The target is a thioesterase domain-containing protein from Micrococcales, possibly just one domain of it: MLRTDQSGPRLGIRVDSAGEGRATARMTVADDMTNGLHLAQGGFVFALADQAFACAANSVAERTATAEASISYLSPARAGDELVAEAEVYLLDERRVVVDVIVRAGTRIVAVFRGSGRPMRVTAGDA

The starting design was an 83-residue minibinder: STFEEIRAKLEGLSDEQFIAFLREFRSLNSEFAKELRAQYGSDPSGISREDFIAFLEERARDPSYEREFFLARAPLKGILRSQ

Predicted structure:
Amino acid sequence: MLRTDQSGPRLGIRVDSAGEGRATARMTVADDMTNGLHLAQGGFVFALADQAFACAANSVAERTATAEASISYLSPARAGDELVAEAEVYLLDERRVVVDVIVRAGTRIVAVFRGSGRPMRVTAGDA
Amino acid sequence: STFEEIRAKLEGLSDEQFIAFLREFRSLNSEFAKELRAQYGSDPSGISREDFIAFLEERARDPSYEREFFLARAPLKGILRSQ
């Protein structure tokens, strides 16, 4: 049986909600996600934020393709932390969607992410 | 501008909300938090809202801080969502 290409379920990412340009996803930091200082590797935090970004973007712009993403790591996350990513569309027009994502452990801001994507049309040509 | 948006929200916070925001802001691994700690030390009680707004305003004229203003919105959003 082939596993679908969704990195979220493999990392224990759960999407709580998505719609109207917003999405919430969460992930518990597992021991195997941490470095020798027991701090979450940034790539796992990025994966959570990216999932929330995709859900929010797709709720308002069907079939978006990721163009750019950036993340700032603002405080450490540790094994056992429940990370919650909250995504909100910042800008939407015909050519792009920009989404901001804040990742928190409780009230502590772990990371801030901004991603952008281009809405894709199934059969309509680009004008 | 991003600075003007942030200023308006800061001015609307209660004193308790401002203190909570400032504690979170100062704890971030960010250039603004580092510069704020360098200027005012580790004691947040020495930073009035007016001093903090002046700190931001001084930096708003320098485009190299654009990322930092973007990041500063995160703790504001957290405070405004929580009661």
């Amino acid at each position: 049986m082939l596993r679908t290409d969704q990195s979220g379920p493999r990392l224990g990412i759960r999407v709580d909600s998505a719609g109207e340009g917003r999405a919430t996803a969460r992930m518990t930091v597992a021991d195997d996600m941490t470095n020798g200082l027991h701090l979450a590797q940034g790539g796992f935090v990025f994966a959570l934020a990216d999932q929330a970004f995709a859900c929010a973007a797709n709720s308002v712009a069907e079939r978006t393709a990721t163009a750019e993403a950036s993340i700032s790591y603002l405080s450490p996350a540790r094994a056992g932390d429940e990370l919650v990513a909250e995504a909100e569309v910042y800008l939407l027009d015909e050519r792009r969607v920009v989404v901001d994502v804040i990742v928190r452990a409780g009230t502590r801001i772990v990371a801030v992410f901004r991603g952008s994507g281009r809405p894709m049309r199934v059969t309509a040509g680009d004008a | 501008s991003t600075f003007e948006e942030i200023r308006a929200k800061l001015e609307g916070l209660s004193d308790e909300q401002f203190i909570a925001f400032l504690r979170e802001f100062r704890s971030l691994n960010s250039e603004f938090a580092k510069e704020l700690r360098a200027q005012y030390g580790s004691d947040p009680s020495g930073i009035s809202r007016e001093d903090f707004i002046a700190f931001l305003e001084e930096r708003a004229r320098d485009p190299s801080y654009e990322r930092e203003f973007f990041l500063a919105r995160a703790p504001l959003k957290g405070i405004l969502r929580s009661q």

The site lay on the target's strands and neighboring loops, where hydrophobic L74, I102, I109 and V112 sit among polar S70 and S72 and charged D100 and R114. The binder met it mainly with its fifth helix, helped by the end of its second helix and the loop that follows. Every structure here, and every gain, loss or lack of change, was computed rather than measured.

The first mutant, E24D+P75K, was a much poorer predicted binder than the start. The binder's E24 had hydrogen-bonded to the backbone of target I109, and both E24 and P75 had rested against that residue. The mutant had no reliable pose. A shorter acid may not reach the backbone, and lysine puts a charge beside a greasy side chain, but either change could be responsible.

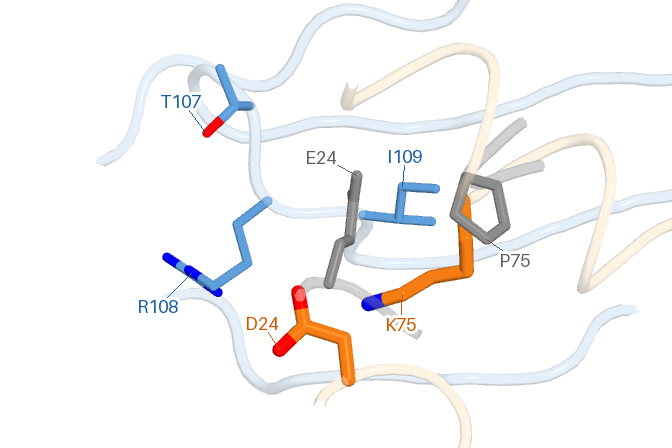
E24D+P75K beside target T107, R108 and I109, with old side chains in gray, new ones in orange and target residues in blue. In every panel, a dashed line is a polar contact in that particular model; only those that persist from model to model count as bonds in the text.

With L28Y, predicted affinity decreased sharply. The binder's L28, in the loop after helix 2, had packed against target L74. Tyrosine is larger and carries a polar hydroxyl, which these surroundings may not have accommodated, though no dependable pose emerged to show it.

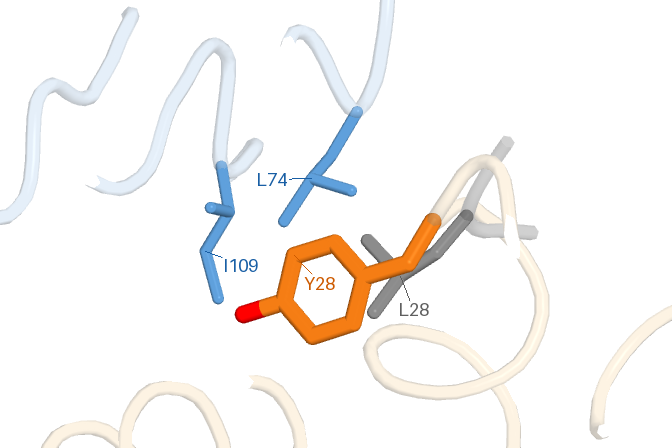
L28Y, laid onto the earlier pose, with target L74 and I109.

F70I also scored far below the start. From helix 5, the binder's phenylalanine had lain across target D100, V112 and R114. Isoleucine keeps the hydrophobic character in a smaller, branched shape, but where this mutant would sit was uncertain.

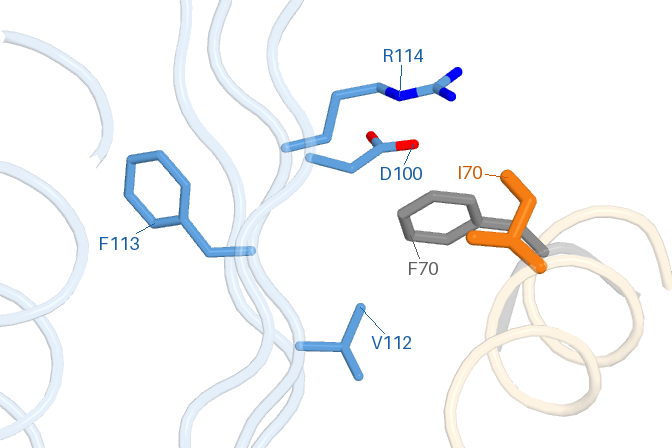
F70I, overlaid on the earlier pose, with target D100, V112, F113 and R114.

E66D made a much poorer predicted binder. The binder's E66, on helix 5, had no lasting contact with the target, and aspartate keeps its charge. The contacts do not explain why the pose became unreliable.

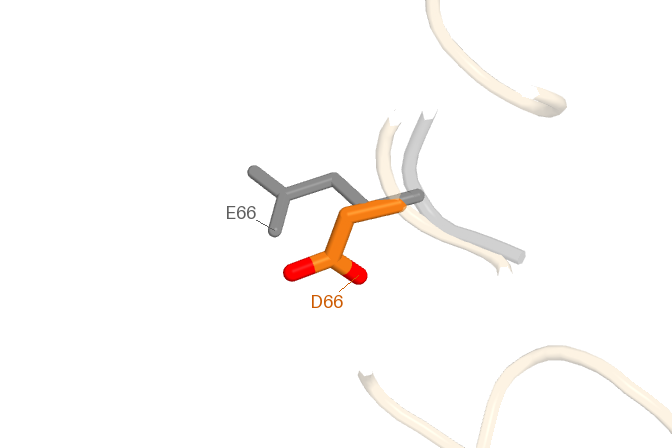
E66D, with no target residue close enough to draw.

Predicted affinity fell steeply with P75V. The binder's proline had leaned on target I109 from helix 5. Valine is similarly small and nonpolar but frees the backbone from proline's ring, and the resulting complex could not be modelled with confidence.

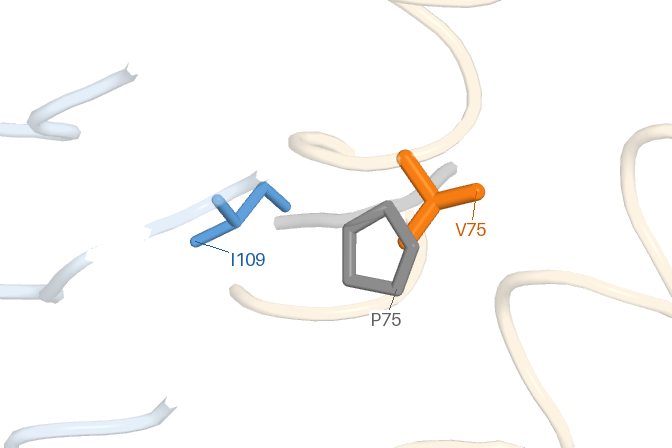
P75V next to target I109.

The combination L28Y+E66D+F70I scored below the start, though less severely than each change alone. It replaced the binder's leucine on target L74 and its phenylalanine over target V112, and again produced no trustworthy pose.

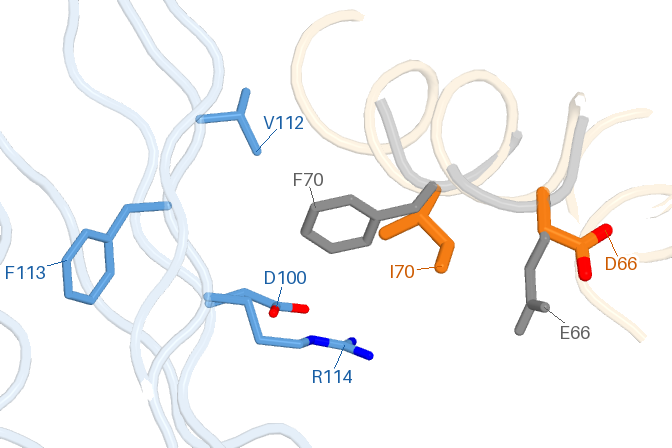
F70I and E66D, laid onto the earlier pose, with target D100, V112, F113 and R114.

R59H was a far poorer predicted binder. This arginine, on the binder's helix 4, had not engaged the target steadily, so no lost contact accounts for the uncertain placement that followed.

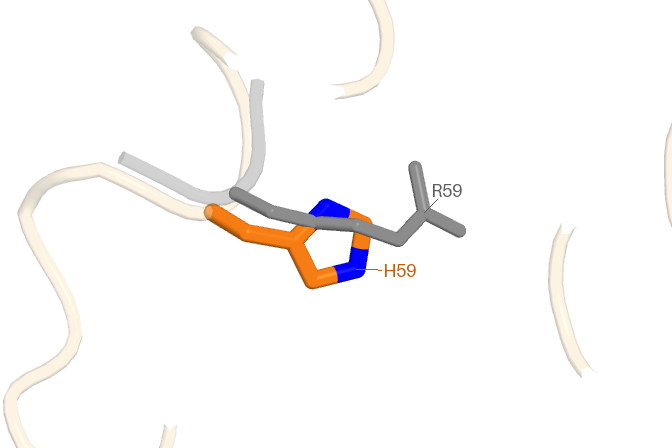
R59H, with no target residue near enough to show.

K77H decreased predicted affinity. On helix 5, the binder's lysine had formed a salt bridge with target E88 and packed against target I102. Histidine is shorter and mostly uncharged, so it would probably struggle to keep that bridge, although its pose was unresolved.

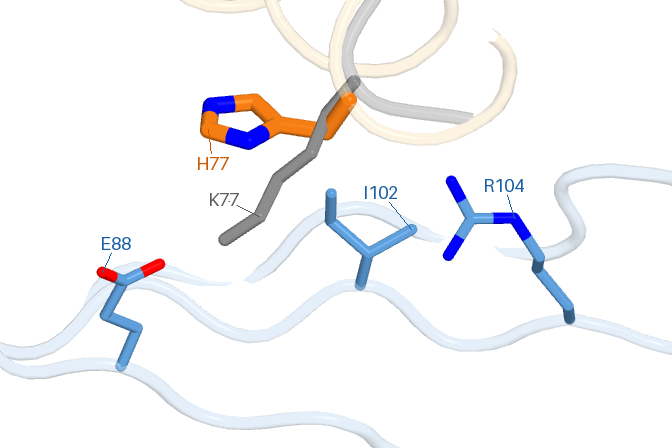
K77H with target E88, I102 and R104.

L28Y+G46K+F70I scored below the start too. Besides altering the binder's contacts with target L74 and V112, it put a lysine in a loop that had no steady hold on the target. No convincing binding mode appeared.

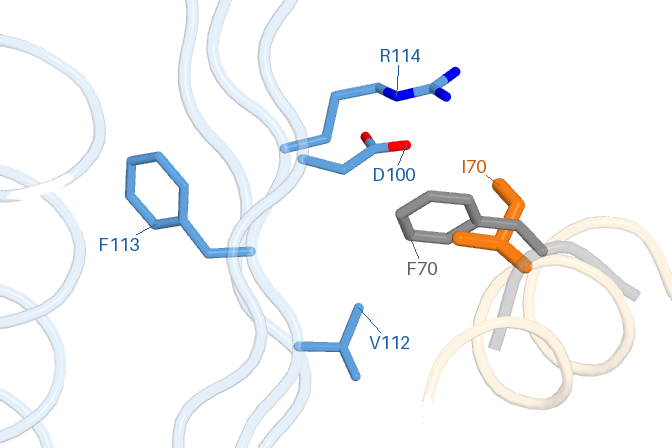
F70I, placed on the earlier pose, beside target D100, V112, F113 and R114.

For D15P+E24Q+R81F, the decrease in predicted affinity was large. The binder's D15 had made no regular target contact, E24 had bonded to the backbone of target I109, and R81 had paired with target E86 while lying near the like-charged target R104. Phenylalanine cannot form that salt bridge and proline can disturb a helix, but without a firm pose the causes stayed tangled.

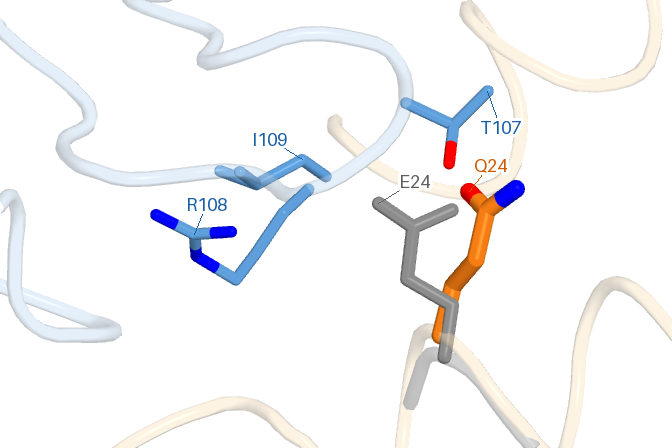
E24Q, overlaid on the earlier pose, with target T107, R108 and I109.

L28V was a much poorer predicted binder and had no credible pose. Valine may fall short of target L74, which the binder's leucine had reached. Both a smaller and a larger side chain had now failed here as single changes.

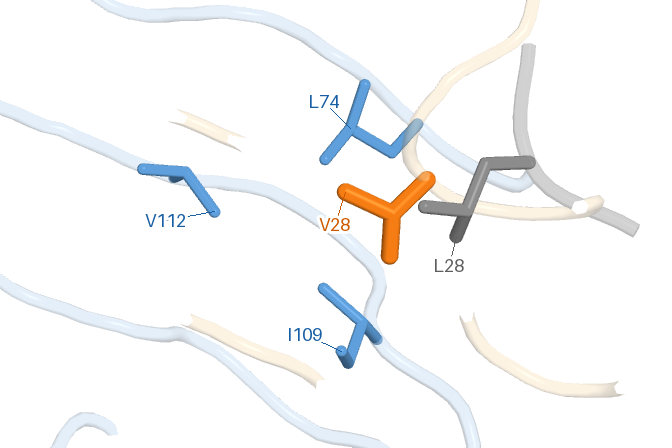
L28V, laid onto the earlier pose, with target L74, I109 and V112.

S30V landed far below the start. The binder's loop serine had only grazed target L74, too little contact to explain the loss of a clear pose with valine.

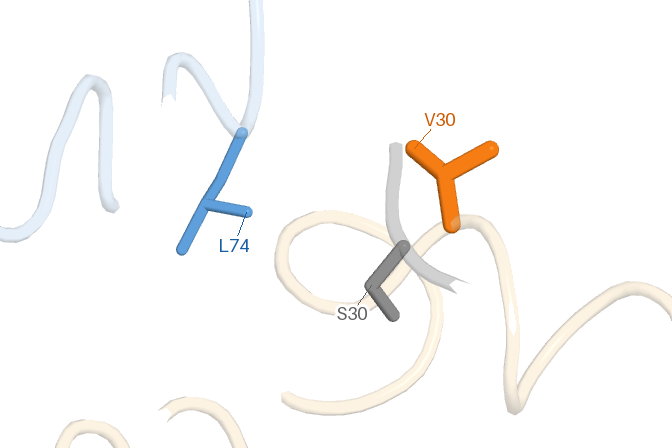
S30V, set on the earlier pose, near target L74.

With L28Y+E31P+P75V, predicted affinity increased. The binder's Y28 kept the packing on target L74, reached across to target I109 and hydrogen-bonded to its backbone, using both ring and hydroxyl. Binder V75 only brushed I109, E24 stopped packing on it, and position 31, in helix 3, stayed out of steady contact. Elsewhere, binder E66 gained a salt bridge with target R114, binder T2 bonded to target Y90, and binder F70 shifted from target R114 toward I102.

Since L28Y and P75V had each failed alone, the gain seems to depend on the combination. All three changes were carried forward in the best design so far.

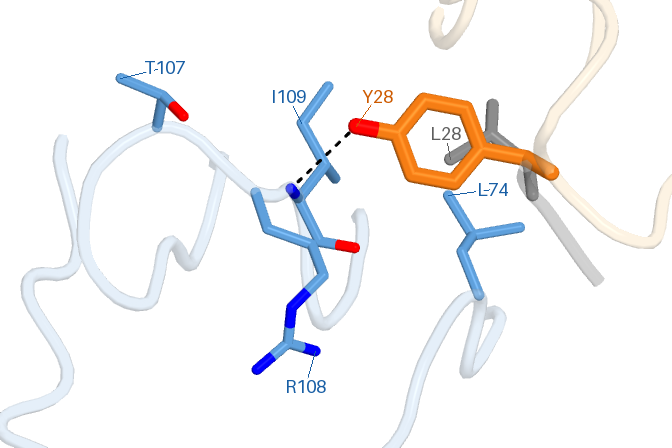
L28Y with target L74, T107, R108 and I109.

E66L+K77R was a poorer predicted binder than that design. The binder's R77 preserved the salt bridge with target E88, but L66 lost the one with target R114, and the bond from binder T2 to target Y90 disappeared. Removing the acid opposite an arginine is the likelier cause, though it was not tested separately.

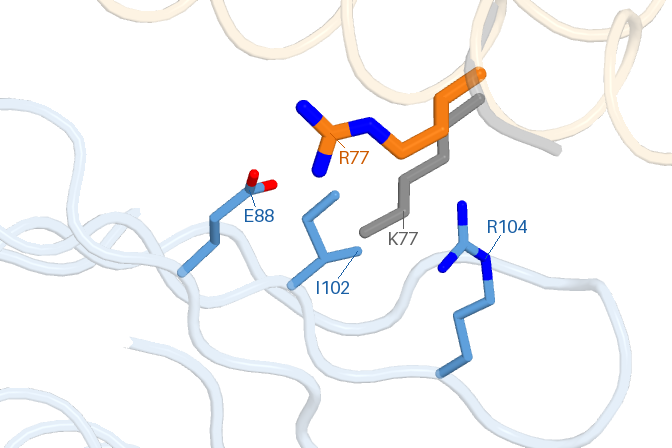
K77R with target E88, I102 and R104.

R26L+F70I scored far above the best design so far, and both changes were kept. Position 26, on the binder's helix 2, had no steady target contact before or after. Binder F70 had spread over target D100, V101, I102, V112 and F113, whereas I70 sat on a tighter patch of D100, V112 and R114. Its neighbor L71 gained packing on target I109 and V112, while binder R81 left both target E86 and R104.

The smaller side chain may have let helix 5 settle differently. F70I had failed in the starting design, however, and R26L may have contributed indirectly.

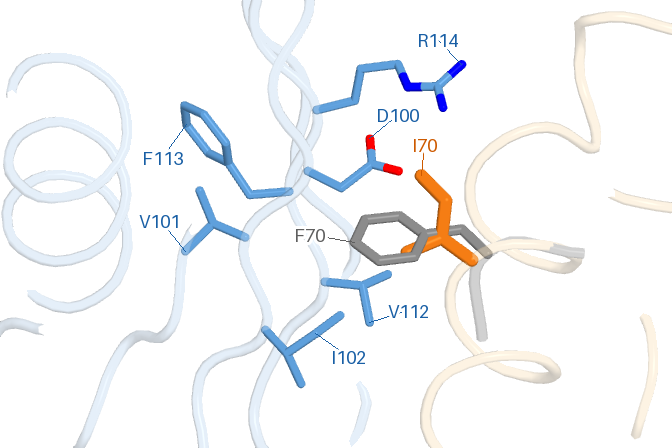
F70I among target D100, V101, I102, V112, F113 and R114.

E66D, made on this new design, was a better predicted binder and was carried forward. Like the glutamate, the binder's D66 packed against target R114 and formed a salt bridge with it, and binder R73 no longer sat close to that like charge. The shorter acid may hold R114 more favorably. When the same change failed at the start, there had been no bridge to adjust.

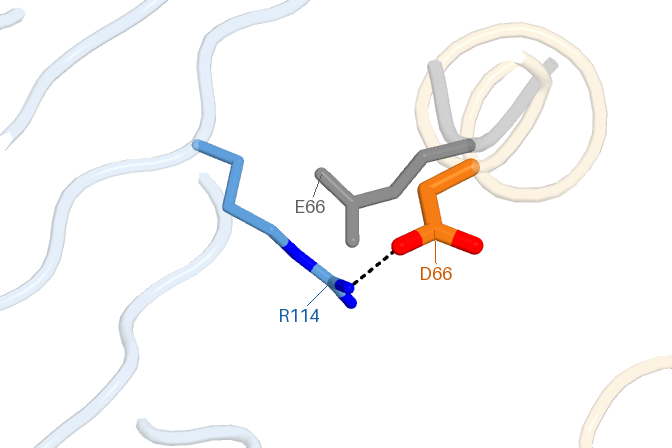
E66D beside target R114.

N29V+I70F decreased predicted affinity greatly. The binder's N29 had packed on target L74 and shared a backbone hydrogen bond with it, but V29 scarcely reached it. The restored phenylalanine spread toward target V101, I102 and F113 again, binder D66 lost its bridge to target R114, and binder R73 returned close to that arginine. Either the loosened loop or the bulkier ring could have caused the drop.

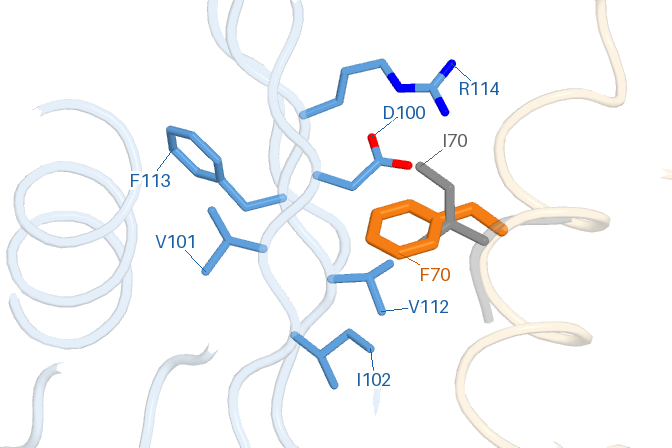
I70F with target D100, V101, I102, V112, F113 and R114.

E24Y+Y28K+L71F scored far below the best design so far. The binder's E24 was by now only skimming target T107, but Y28 covered target L74, S75, R108 and I109, and L71 packed on L74 and I109. A charge and a bulky ring around that hydrophobic pair were plausibly disruptive, though the mutant had no reliable pose to check.

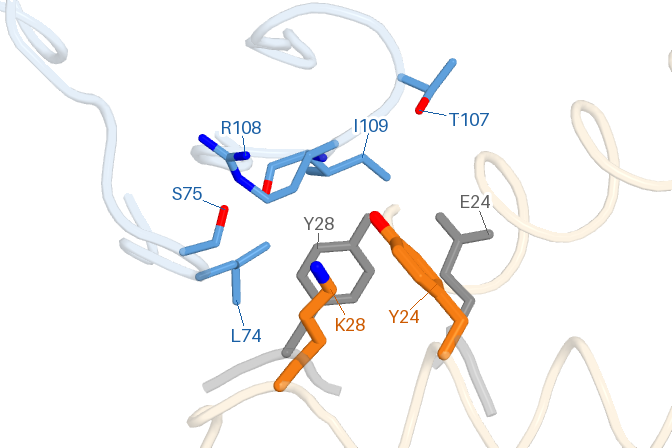
Y28K and E24Y, laid onto the earlier pose, with target L74, S75, T107, R108 and I109.

D66E+I70Y was a much poorer predicted binder. The binder's Y70 packed on and hydrogen-bonded to target R114 but gave up isoleucine's contacts with target D100 and V112. Binder E66 made no steady contact, and binder N29 lost its grip on target L74. Glutamate had bridged to R114 earlier, so the tyrosine may have displaced it, but the changes came together.

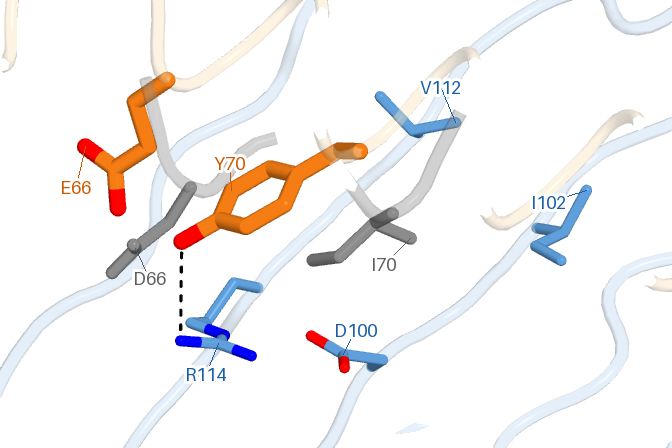
D66E+I70Y with target D100, I102, V112 and R114.

The best design overall carried R26L+L28Y+E31P+E66D+F70I+P75V. It scored far above the start and had a confidently modelled interface.

Its sequence was: STFEEIRAKLEGLSDEQFIAFLREFLSYNSPFAKELRAQYGSDPSGISREDFIAFLEERARDPSYDREFILARAVLKGILRSQ

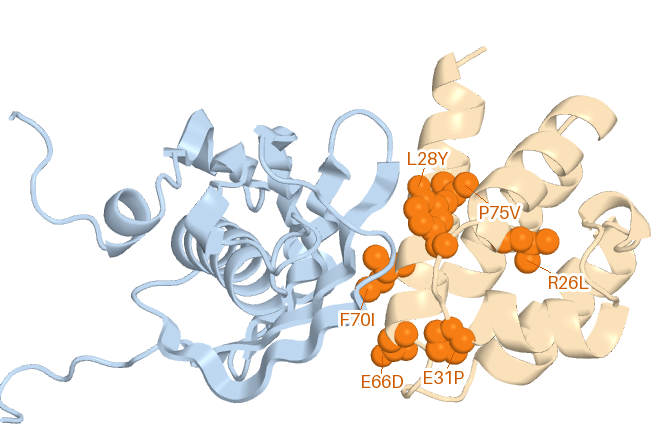
The final complex, with the target in pale blue, the binder in pale orange and the changed side chains as orange spheres.

Against this target, the predictions favor a binder that holds L74 and I109 from both a loop and a helix. In the loop, binder Y28 spans the pair and bonds to the I109 backbone, while N29 pairs its backbone with L74. From helix 5, binder L71 covers the same pair, a compact hydrophobic I70 lies over target V112, and A74 rests on target I102. Polar partners complete the site: a short acid at binder position 66 for target R114, R67 for target S70 and S72, and R73 for target D100.

The predictions argue against losing the acid at 66, putting lysine or valine at 28, loosening the backbone bond at 29, or returning an aromatic ring to 70 in this arrangement, although most of those changes were tested alongside others. The favored residues also appear to need their context. L28Y, E66D and F70I scored poorly in the starting design, singly and together, yet all belonged to the best predicted binder.